An antibody Fv against NirD, step by step

The surface this antibody Fv covers on NirD, the small subunit of Shewanella nitrite reductase, consists mostly of loops, with some strand and a little helix. It mixes hydrophobic side chains with a few basic ones and an acidic stretch. All structures and binding outcomes here are computational estimates, and none has been measured.

The target sequence is: MNWTQVCEKEALPEGAGVAAWLGSRPVAIFNLGRRGLYALDNRCPATGVSLLARGQVCEFAGELYVCSPLYKQHFHLTTGECLEDTELNAIPIAVKADAAGVWLAGEGA

The starting design is: VH: EVQLVESGGGLVQPDGSLRLSCAVSGYSKGFKSQLNWIRQTPGKGLEWVASVYRRNIAAYNPSVKGRITISRDGSKNTFYLQMNSLRAEDTAVYYCAKNYGDPELGGFDVWGQGTLVTVSS VL: DIQLTQSPSSLSASVGDRVTITCRASKSVSNEYMSFLNWYQQKPGRAPKLLIYAGSKLQSGVPSRFSGSGSGTHFTLTISSLQPEDFATYYCQQDDDYPYTFGQGTKVEIK

Folding the sequences together gives this model.
Amino acid sequence: MNWTQVCEKEALPEGAGVAAWLGSRPVAIFNLGRRGLYALDNRCPATGVSLLARGQVCEFAGELYVCSPLYKQHFHLTTGECLEDTELNAIPIAVKADAAGVWLAGEGA
Amino acid sequence: EVQLVESGGGLVQPDGSLRLSCAVSGYSKGFKSQLNWIRQTPGKGLEWVASVYRRNIAAYNPSVKGRITISRDGSKNTFYLQMNSLRAEDTAVYYCAKNYGDPELGGFDVWGQGTLVTVSS
Amino acid sequence: DIQLTQSPSSLSASVGDRVTITCRASKSVSNEYMSFLNWYQQKPGRAPKLLIYAGSKLQSGVPSRFSGSGSGTHFTLTISSLQPEDFATYYCQQDDDYPYTFGQGTKVEIK
């Protein structure tokens, strides 16, 4: 699994999504502090528009979701599963942070 | 075309319980929308009660939380509203309704005919 | 909770009149992408019928004399030329945040 550094930790304020690039791929990164670090492809499955980083994070039944700011679909931050429609899943991307920065899996460039 | 049919309304005593049902039919693919219950009274008008998503993940109006449970029958397209500890203010016509959502969020685009719940005092 | 207040509470009008109903929200129901405000028509003994969603989008099968406009906290429903079948009660409703809420209604009566 190839890891690409995409930003410093300081670029990820707690509680909000941040858009980043993995090569040409837009990625939404969510730093939720003690609740974890998550990433999804930033493109909303329903529209193709790069907007999930602008969504609000919410919780249902102990699970974390992001709510699309356009059509209010809820995407699970770990699995990408949509609450509303099994055909509209977001794409999860592996993410980690260390002393050197924040890393996304993929695009070995 | 999607159709919604409510049943289970009737007269109930204070502190009693009642379960409403909503049957969903007429769709060409799996039901994609969230299912909602809305009630209407002359005094309070239209009030959203609850919504249910897949796997019985639900949202509730704070006014009914703890007394009312929305659910979906496992593999079927029948939805329930379990109402407990009923009070006079719960007297209303109860509608089930679906959101427009393919893929756009819209309002409640299909409604049932409603079922009357009367809580005698 | 987001409170919706409609104005007027009732009005009398003649066939052919232009009718405008307003809905004021206690906080914005819009973001940079869209508005989360819907309009319904309800006749006695019937369930509400969706007319307008997303602030301004016309529901399929609804006549084009109905239109919605506005953003943020102020929205309007307009009937450009009132028809006999348009005498009803009209409601706004927001789906931006839980709990979803409705306006108190505007009754449109024949003059």
């Amino acid at each position: 699994m190839n890891w690409t550094q995409v930003c410093e930790k300081e670029a990820l304020p707690e509680g909000a999504g941040v858009a980043a690039w993995l090569g040409s791929r837009p990625v939404a990164i969510f730093n939720l502090g003690r609740r974890g670090l998550y990433a999804l492809d930033n493109r909303c499955p329903a529209t193709g528009v790069s907007l999930l980083a602008r969504g609000q994070v919410c919780e249902f039944a102990g699970e974390l979701y992001v709510c699309s700011p356009l059509y209010k679909q809820h995407f699970h931050l770990t699995t990408g599963e949509c609450l509303e429609d099994t055909e509209l899943n977001a794409i999860p991307i592996a993410v980690k942070a260390d002393a050197a920065g924040v890393w996304l899996a993929g695009e070995g460039a | 075309e999607v159709q919604l049919v409510e049943s289970g309304g009737g007269l109930v005593q204070p502190d009693g319980s009642l379960r409403l049902s909503c049957a969903v039919s007429g769709y060409s693919k799996g039901f994609k929308s969230q299912l909602n219950w809305i009630r209407q009274t002359p005094g309070k008008g239209l009030e959203w009660v609850a919504s249910v998503y897949r796997r019985n993940i639900a949202a509730y109006n704070p006014s009914v939380k703890g007394r009312i449970t929305i659910s979906r029958d496992g593999s079927k397209n029948t939805f329930y509203l379990q109402m407990n500890s009923l009070r006079a203010e719960d007297t209303a016509v109860y509608y089930c309704a679906k959101n427009y959502g393919d893929p756009e969020l819209g309002g409640f685009d299909v409604w049932g005919q409603g079922t009357l719940v009367t809580v005698s005092s | 909770d987001i409170q919706l207040t409609q104005s007027p509470s009732s009005l009398s009008a003649s066939v052919g009149d232009r009718v405008t109903i307003t809905c004021r929200a206690s906080k914005s129901v819009s973001n940079e992408y869209m508005s989360f405000l819907n309009w319904y028509q309800q006749k006695p003994g019937r369930a509400p019928k969706l007319l307008i969603y997303a602030g301004s989008k016309l529901q399929s099968g609804v006549p084009s004399r109905f239109s919605g406009s506005g953003s943020g906290t102020h929205f309007t429903l307009t009937i450009s030329s009132l028809q006999p079948e348009d005498f009803a009660t009209y409601y706004c409703q927001q789906d931006d945040d839980y709990p979803y809420t409705f306006g108190q209604g505007t009754k449109v009566e024949i003059k």

Numbering runs sequentially along each chain rather than following an antibody scheme. Binder residues are marked VH or VL, and unmarked residues belong to the target. Each step is compared with the baseline, the best design so far.

The first step makes VL Met34→Gln in CDR-L1 and VL Tyr98→Arg in CDR-L3. The methionine rests on Leu70 and Tyr71, while the tyrosine grazes Phe60. Does the variant retain, exceed or fall short of the baseline's predicted binding?

It exceeds it and becomes the baseline. The glutamine stays against Leu70 and hydrogen-bonds to its backbone, and the arginine lies on Phe60 and hydrogen-bonds to His74. Both combine packing with a polar contact, so either could explain the gain.

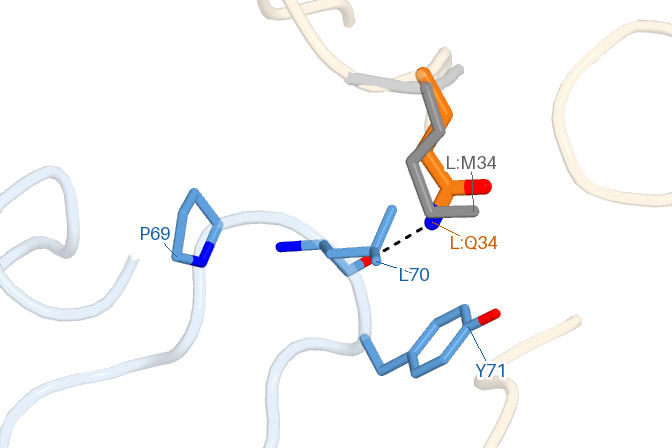
VL Met34→Gln beside Pro69, Leu70 and Tyr71, with the old side chain in gray, the new one in orange and target residues in blue. Each close-up shows one of several predicted models, with close polar atoms joined by dashes; the text goes by what most predictions agree on, which may be fewer bonds.

VL Phe36 lies against Leu70 and Lys72, and VL Asp96 holds Lys72 through a salt bridge and a backbone hydrogen bond. Do VL Phe36→Ile and VL Asp96→Glu compromise predicted recognition?

Yes, severely, and the baseline stays. The variant cannot be placed on the target with confidence, so its contacts are unknown. Losing the ring or lengthening the acid may upset the fit around Lys72.

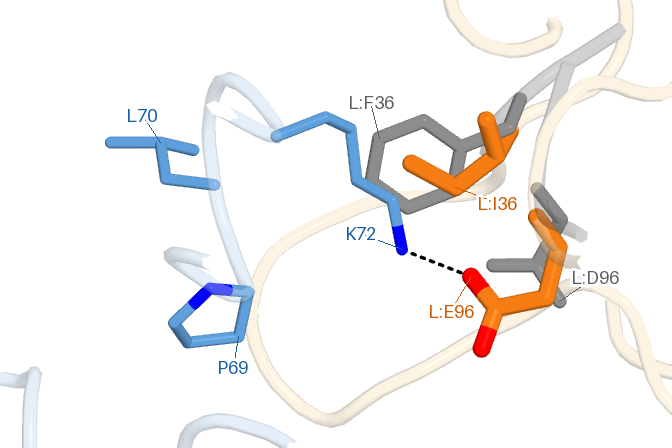
VL Phe36→Ile and VL Asp96→Glu near Pro69, Leu70 and Lys72.

VH Phe31 in CDR-H1 makes no lasting contact. VH Pro103 in CDR-H3 sits on Tyr71, its backbone hydrogen-bonded to Gln73. Does modelled binding survive VH Phe31→Gly and VH Pro103→Lys intact?

Yes, and it improves, so both are carried forward. The glycine forms a backbone hydrogen bond with Thr86, and nearby VH Ser33 now bonds to the backbone at Leu83 and Glu84. The lysine keeps the Gln73 bond and reaches Ala46 and Leu88. Shedding an idle ring may let CDR-H1 settle closer, though the lysine's reach could matter as much.

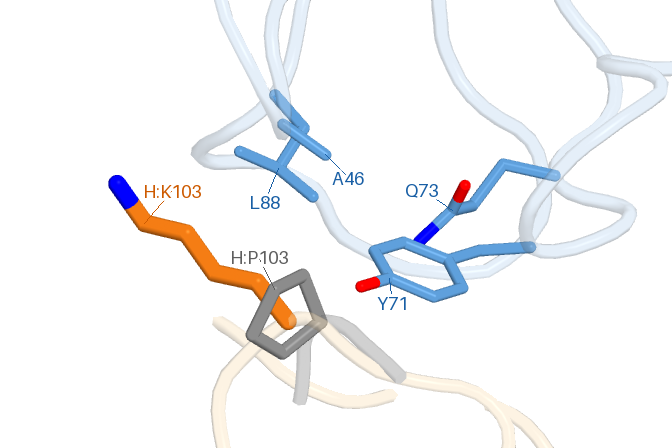
VH Pro103→Lys with Ala46, Tyr71, Gln73 and Leu88.

VH Asp102 only brushes Asp85, while VH Lys103 contacts Ala46, Leu88 and Gln73. After VH Asp102→Tyr and VH Lys103→Arg, is the binder predicted to attach better than before?

No, far less well, and both are dropped. The tyrosine packs against Asp85 and Leu88, but the arginine gives up the lysine's contacts for a backbone bond to Tyr71. VH Tyr100 also loses its hydrogen bond to the Tyr71 backbone. The added bulk may displace CDR-H3.

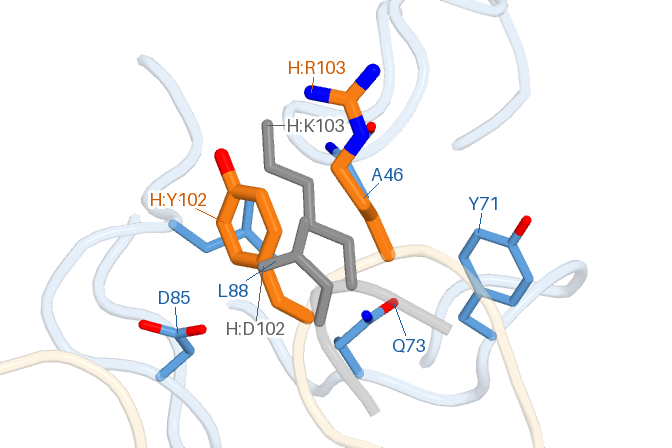
VH Asp102→Tyr and VH Lys103→Arg among Ala46, Tyr71, Gln73, Asp85 and Leu88.

VH Gly31 bonds to the Thr86 backbone, and VH Tyr53 in CDR-H2 covers Leu83 and Glu84. Are VH Gly31→Ala and VH Tyr53→His together expected to enhance or reduce affinity?

They are expected to reduce it, so the baseline stands. The histidine keeps the packing and adds a hydrogen bond to Glu84, but the alanine loses Thr86, and VH Lys32 loses its salt bridge to Asp85. A looser CDR-H1 may be the cost, though either mutation could cause it.

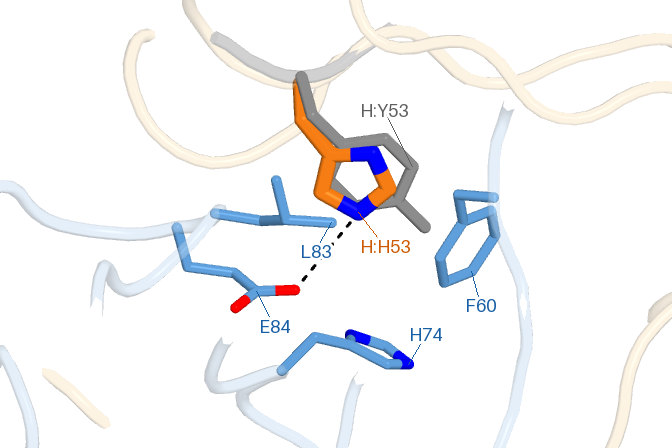
VH Tyr53→His with Phe60, His74, Leu83 and Glu84.

The next step pairs VH Ala58→Val, at the edge of Phe60, with VH Lys103→Ile, where the lysine meets Ala46, Leu88 and Gln73. Would you keep this variant or drop it?

Drop it, because predicted binding suffers badly. The valine remains peripheral. The isoleucine touches Ala46 and Tyr71 but misses Leu88 and Gln73, and the VH Lys32 salt bridge to Asp85 breaks. A short, branched side chain probably cannot lie where the lysine does.

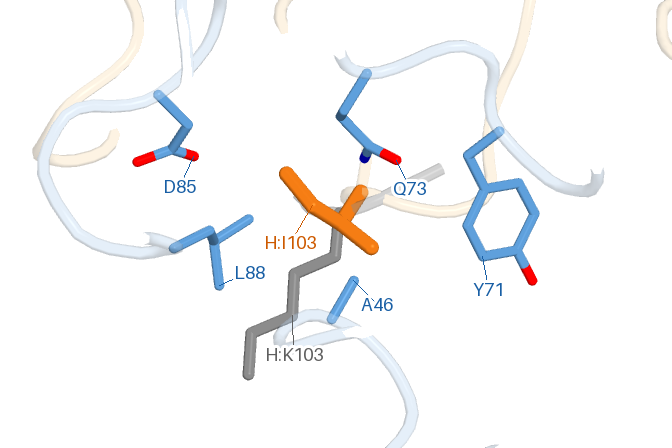
VH Lys103→Ile with Ala46, Tyr71, Gln73, Asp85 and Leu88.

VH Leu105 nestles against Tyr71 and Lys72, and VL Asp96 pairs with the charge of Lys72. With VH Leu105→Lys and VL Asp96→Gly, does computed binding match, exceed or fall short of the baseline?

It falls short, and neither is kept. The new lysine touches only Tyr71, and the glycine keeps the backbone bond to Lys72 without the salt bridge. Removing an acid and adding a base probably makes this pocket less welcoming to Lys72.

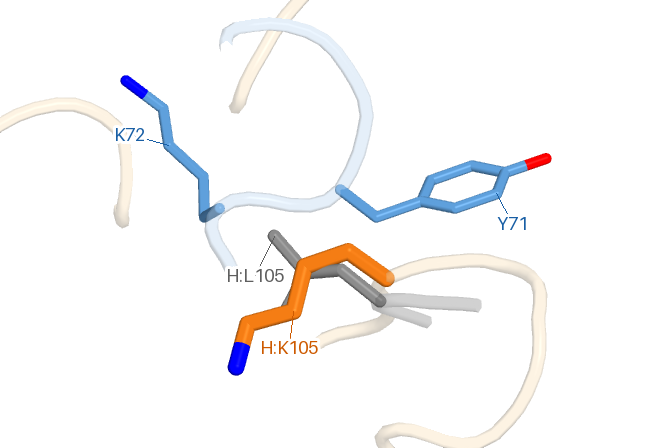
VH Leu105→Lys beside Tyr71 and Lys72.

VH Ile57 touches Phe60 and Leu83, while VL Tyr33 spans Leu51, Arg54, Pro69 and Leu70. Do VH Ile57→Val and VL Tyr33→Thr compromise recognition in the model?

Yes, greatly, so the baseline is unchanged. The valine keeps its partners, but the threonine reaches only Leu70. The loss of the broad aromatic ring is the likelier cause.

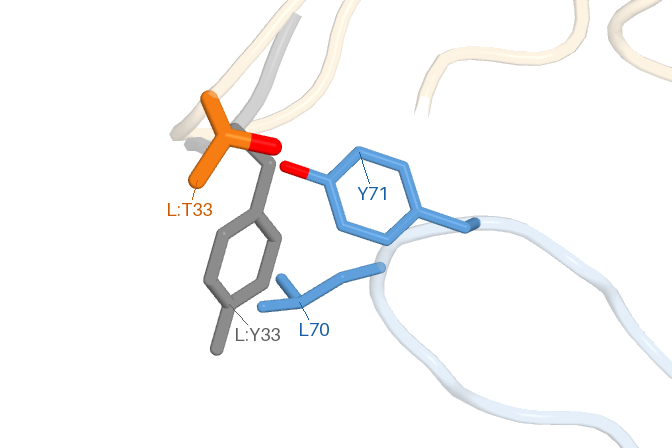
VL Tyr33→Thr near Leu70 and Tyr71, with the old binder laid onto the new pose.

VH Gly31 meets Thr86 backbone to backbone, and VH Gly106 has no regular partner on the target. Does predicted binding come through VH Gly31→Thr and VH Gly106→Met intact?

Yes, and it improves, giving a new baseline. The threonine keeps the Thr86 bond and adds packing on Glu87, so this position has room for a side chain. The methionine makes no stable target contact, but VH Tyr100 now leans on Tyr71, perhaps because CDR-H3 is better supported. Either mutation may contribute.

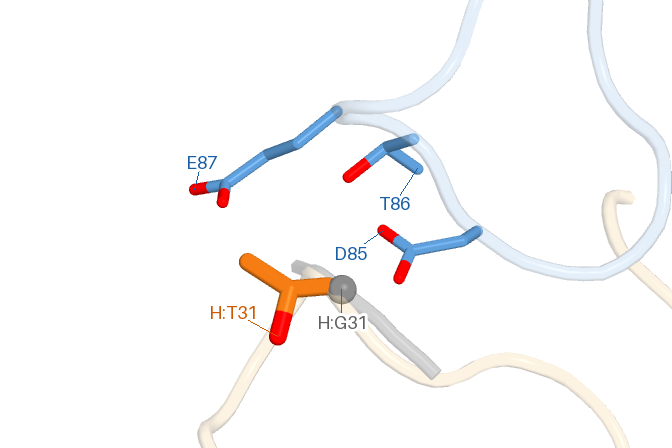
VH Gly31→Thr alongside Asp85, Thr86 and Glu87.

VH Lys32 forms a salt bridge with Asp85, and VL Asp95 sits at the fringe of Lys72. Would you say that VH Lys32→Ser and VL Asp95→Ser make the binder attach better in the model?

No, it is predicted to attach much less well, and both are discarded. VH Ser32 merely skims Glu84, while VL Ser95 stays marginal. Losing a positive charge facing the acidic loop is a plausible cause, though the VL mutation may share the blame.

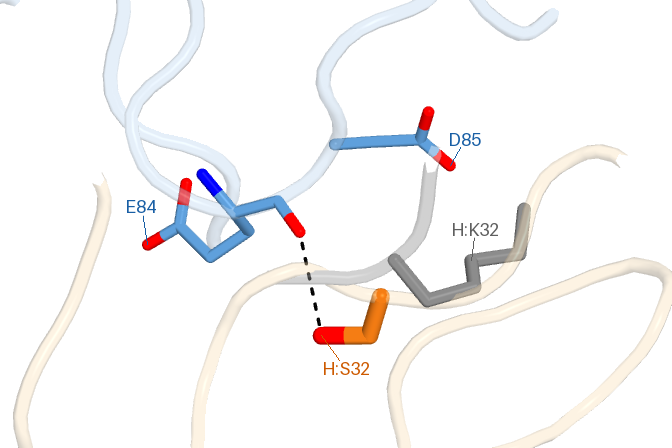
VH Lys32→Ser near Glu84 and Asp85.

VH Ser33 makes a backbone hydrogen bond with Glu84. Is VH Ser33→Asn, together with the same VL Asp95→Ser beside Lys72, expected to raise or lower affinity?

It is expected to lower it sharply, so the baseline holds. The asparagine keeps the bond and packs on Glu84, but VH Gln34 loses that residue and VH Tyr100 loses its Tyr71 bond. Crowding is possible. However, both variants with VL Ser95 fare poorly, so the aspartate may matter more than its slight contact suggests.

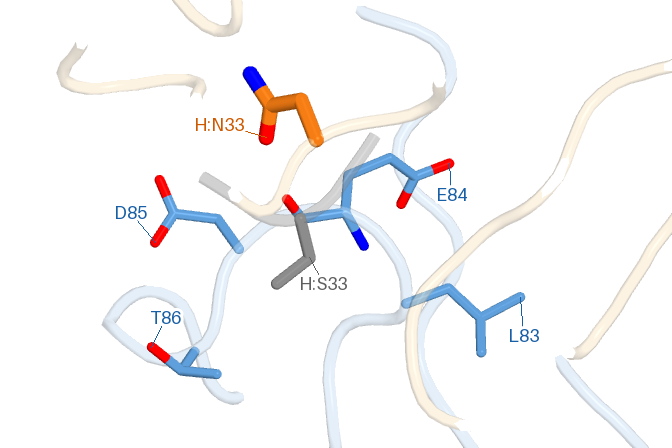
VH Ser33→Asn with Leu83, Glu84, Asp85 and Thr86.

VH Leu105 contacts Tyr71 and Lys72, and VL Arg98 engages Phe60 and His74. Would you keep or drop a variant with VH Leu105→Ile and VL Arg98→Phe?

Drop it, as modelled binding weakens. The isoleucine loses Tyr71, and the phenylalanine meets Phe60 but cannot hydrogen-bond to His74. Hydrophobicity alone seems insufficient at one or both positions.

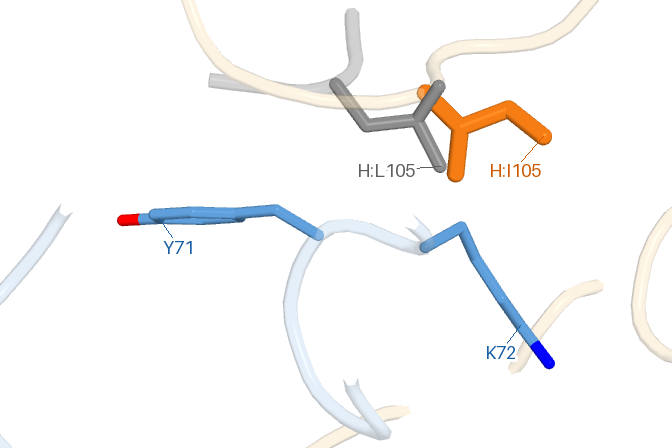
VH Leu105→Ile beside Tyr71 and Lys72.

Now VL Phe36→Asn replaces the ring against Leu70 and Lys72, and VL Arg98→Met replaces the partner of Phe60 and His74. Is the baseline's predicted binding retained, exceeded or missed?

It is missed by a wide margin, and neither mutation stays. The asparagine loses Leu70, and the methionine keeps Phe60 without the His74 bond. Both variants lacking VL Phe36 do very badly, which suggests the ring matters, although it is never changed alone.

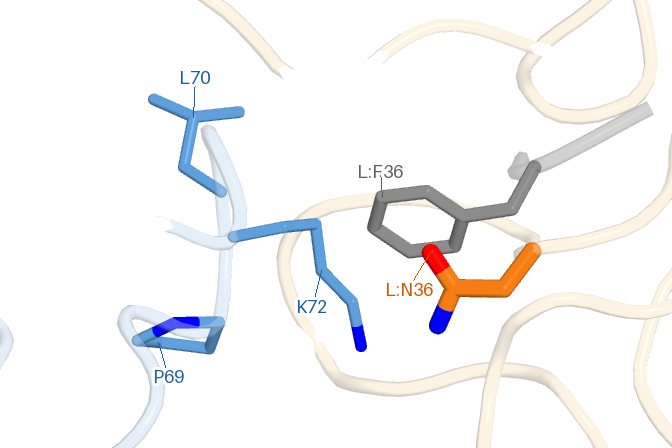
VL Phe36→Asn with Pro69, Leu70 and Lys72.

In the current baseline, VH Tyr53 covers Phe60, Leu83 and Glu84, and VL Glu32 forms a salt bridge with the target's Arg54. Do VH Tyr53→Gln and VL Glu32→Asp compromise predicted recognition?

Yes, and the baseline remains. The aspartate preserves the salt bridge. The glutamine hydrogen-bonds to Glu84 but packs only on Leu83, so the new bond may not repay the lost aromatic surface.

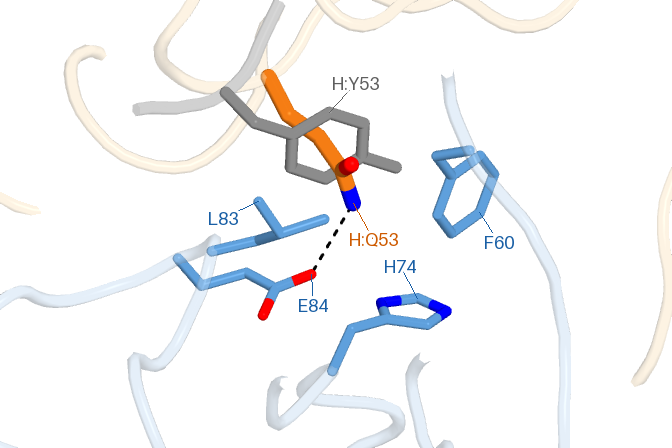
VH Tyr53→Gln among Phe60, His74, Leu83 and Glu84.

VH Tyr53→Ile alters that same cover over Phe60, Leu83 and Glu84, while VL Asp96→Leu replaces the acid paired with Lys72. Does computed binding survive intact?

No, it weakens, and both are set aside. The isoleucine keeps Leu83 and Glu84 but misses Phe60, and the leucine holds Lys72 only by the backbone bond. Reduced packing and the missing salt bridge probably both contribute.

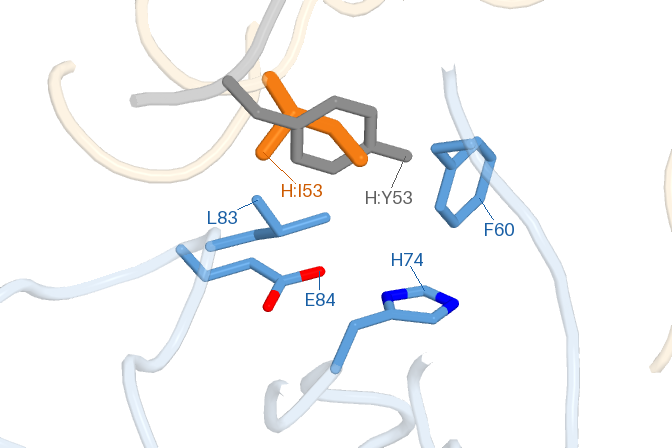
VH Tyr53→Ile among Phe60, His74, Leu83 and Glu84.

The best design overall carries VH Phe31→Thr, VH Pro103→Lys, VH Gly106→Met, VL Met34→Gln and VL Tyr98→Arg. It is predicted to bind far better than the start, with a confidently modelled interface.

Its sequence is: VH: EVQLVESGGGLVQPDGSLRLSCAVSGYSKGTKSQLNWIRQTPGKGLEWVASVYRRNIAAYNPSVKGRITISRDGSKNTFYLQMNSLRAEDTAVYYCAKNYGDKELMGFDVWGQGTLVTVSS VL: DIQLTQSPSSLSASVGDRVTITCRASKSVSNEYQSFLNWYQQKPGRAPKLLIYAGSKLQSGVPSRFSGSGSGTHFTLTISSLQPEDFATYYCQQDDDRPYTFGQGTKVEIK

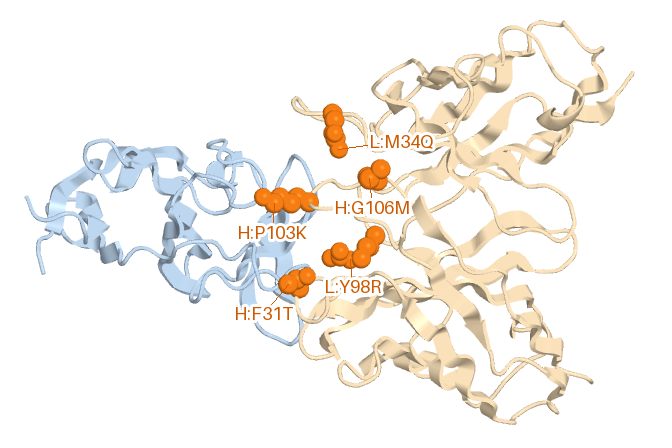
The whole final complex, with the target in pale blue, the binder in pale orange and side chains that differ from the start as orange spheres.

Because mutations came in pairs, preferences at single positions are inferences. Around Pro69, Leu70 and Tyr71, the predictions favor aromatic rings at VL Tyr33 and VL Phe36, leucine at VH Leu105 and a backbone-bonding side chain at VL Gln34. VH Tyr100 also appears central, since its hydrogen bond to Tyr71 disappears in every severe setback that yields a reliable pose. Phe60 and Leu83 suit the broad ring of VH Tyr53, with VL Arg98 linking Phe60 to His74. The long, unbranched VH Lys103 fits Ala46 and Leu88.

The predictions also favor complementary charges: VL Asp96 for Lys72, VL Glu32 for the target's Arg54, VH Lys32 for Asp85, and VH Arg54 and VH Arg55 for Glu81. Along Glu84 to Glu87, they favor backbone pairing with compact residues such as VH Thr31 and VH Ser33. They argue against shrinking the contacting aromatics, removing salt bridges, adding bulk at VH positions 102 and 103, or assuming that a lightly touching residue such as VL Asp95 is free to change.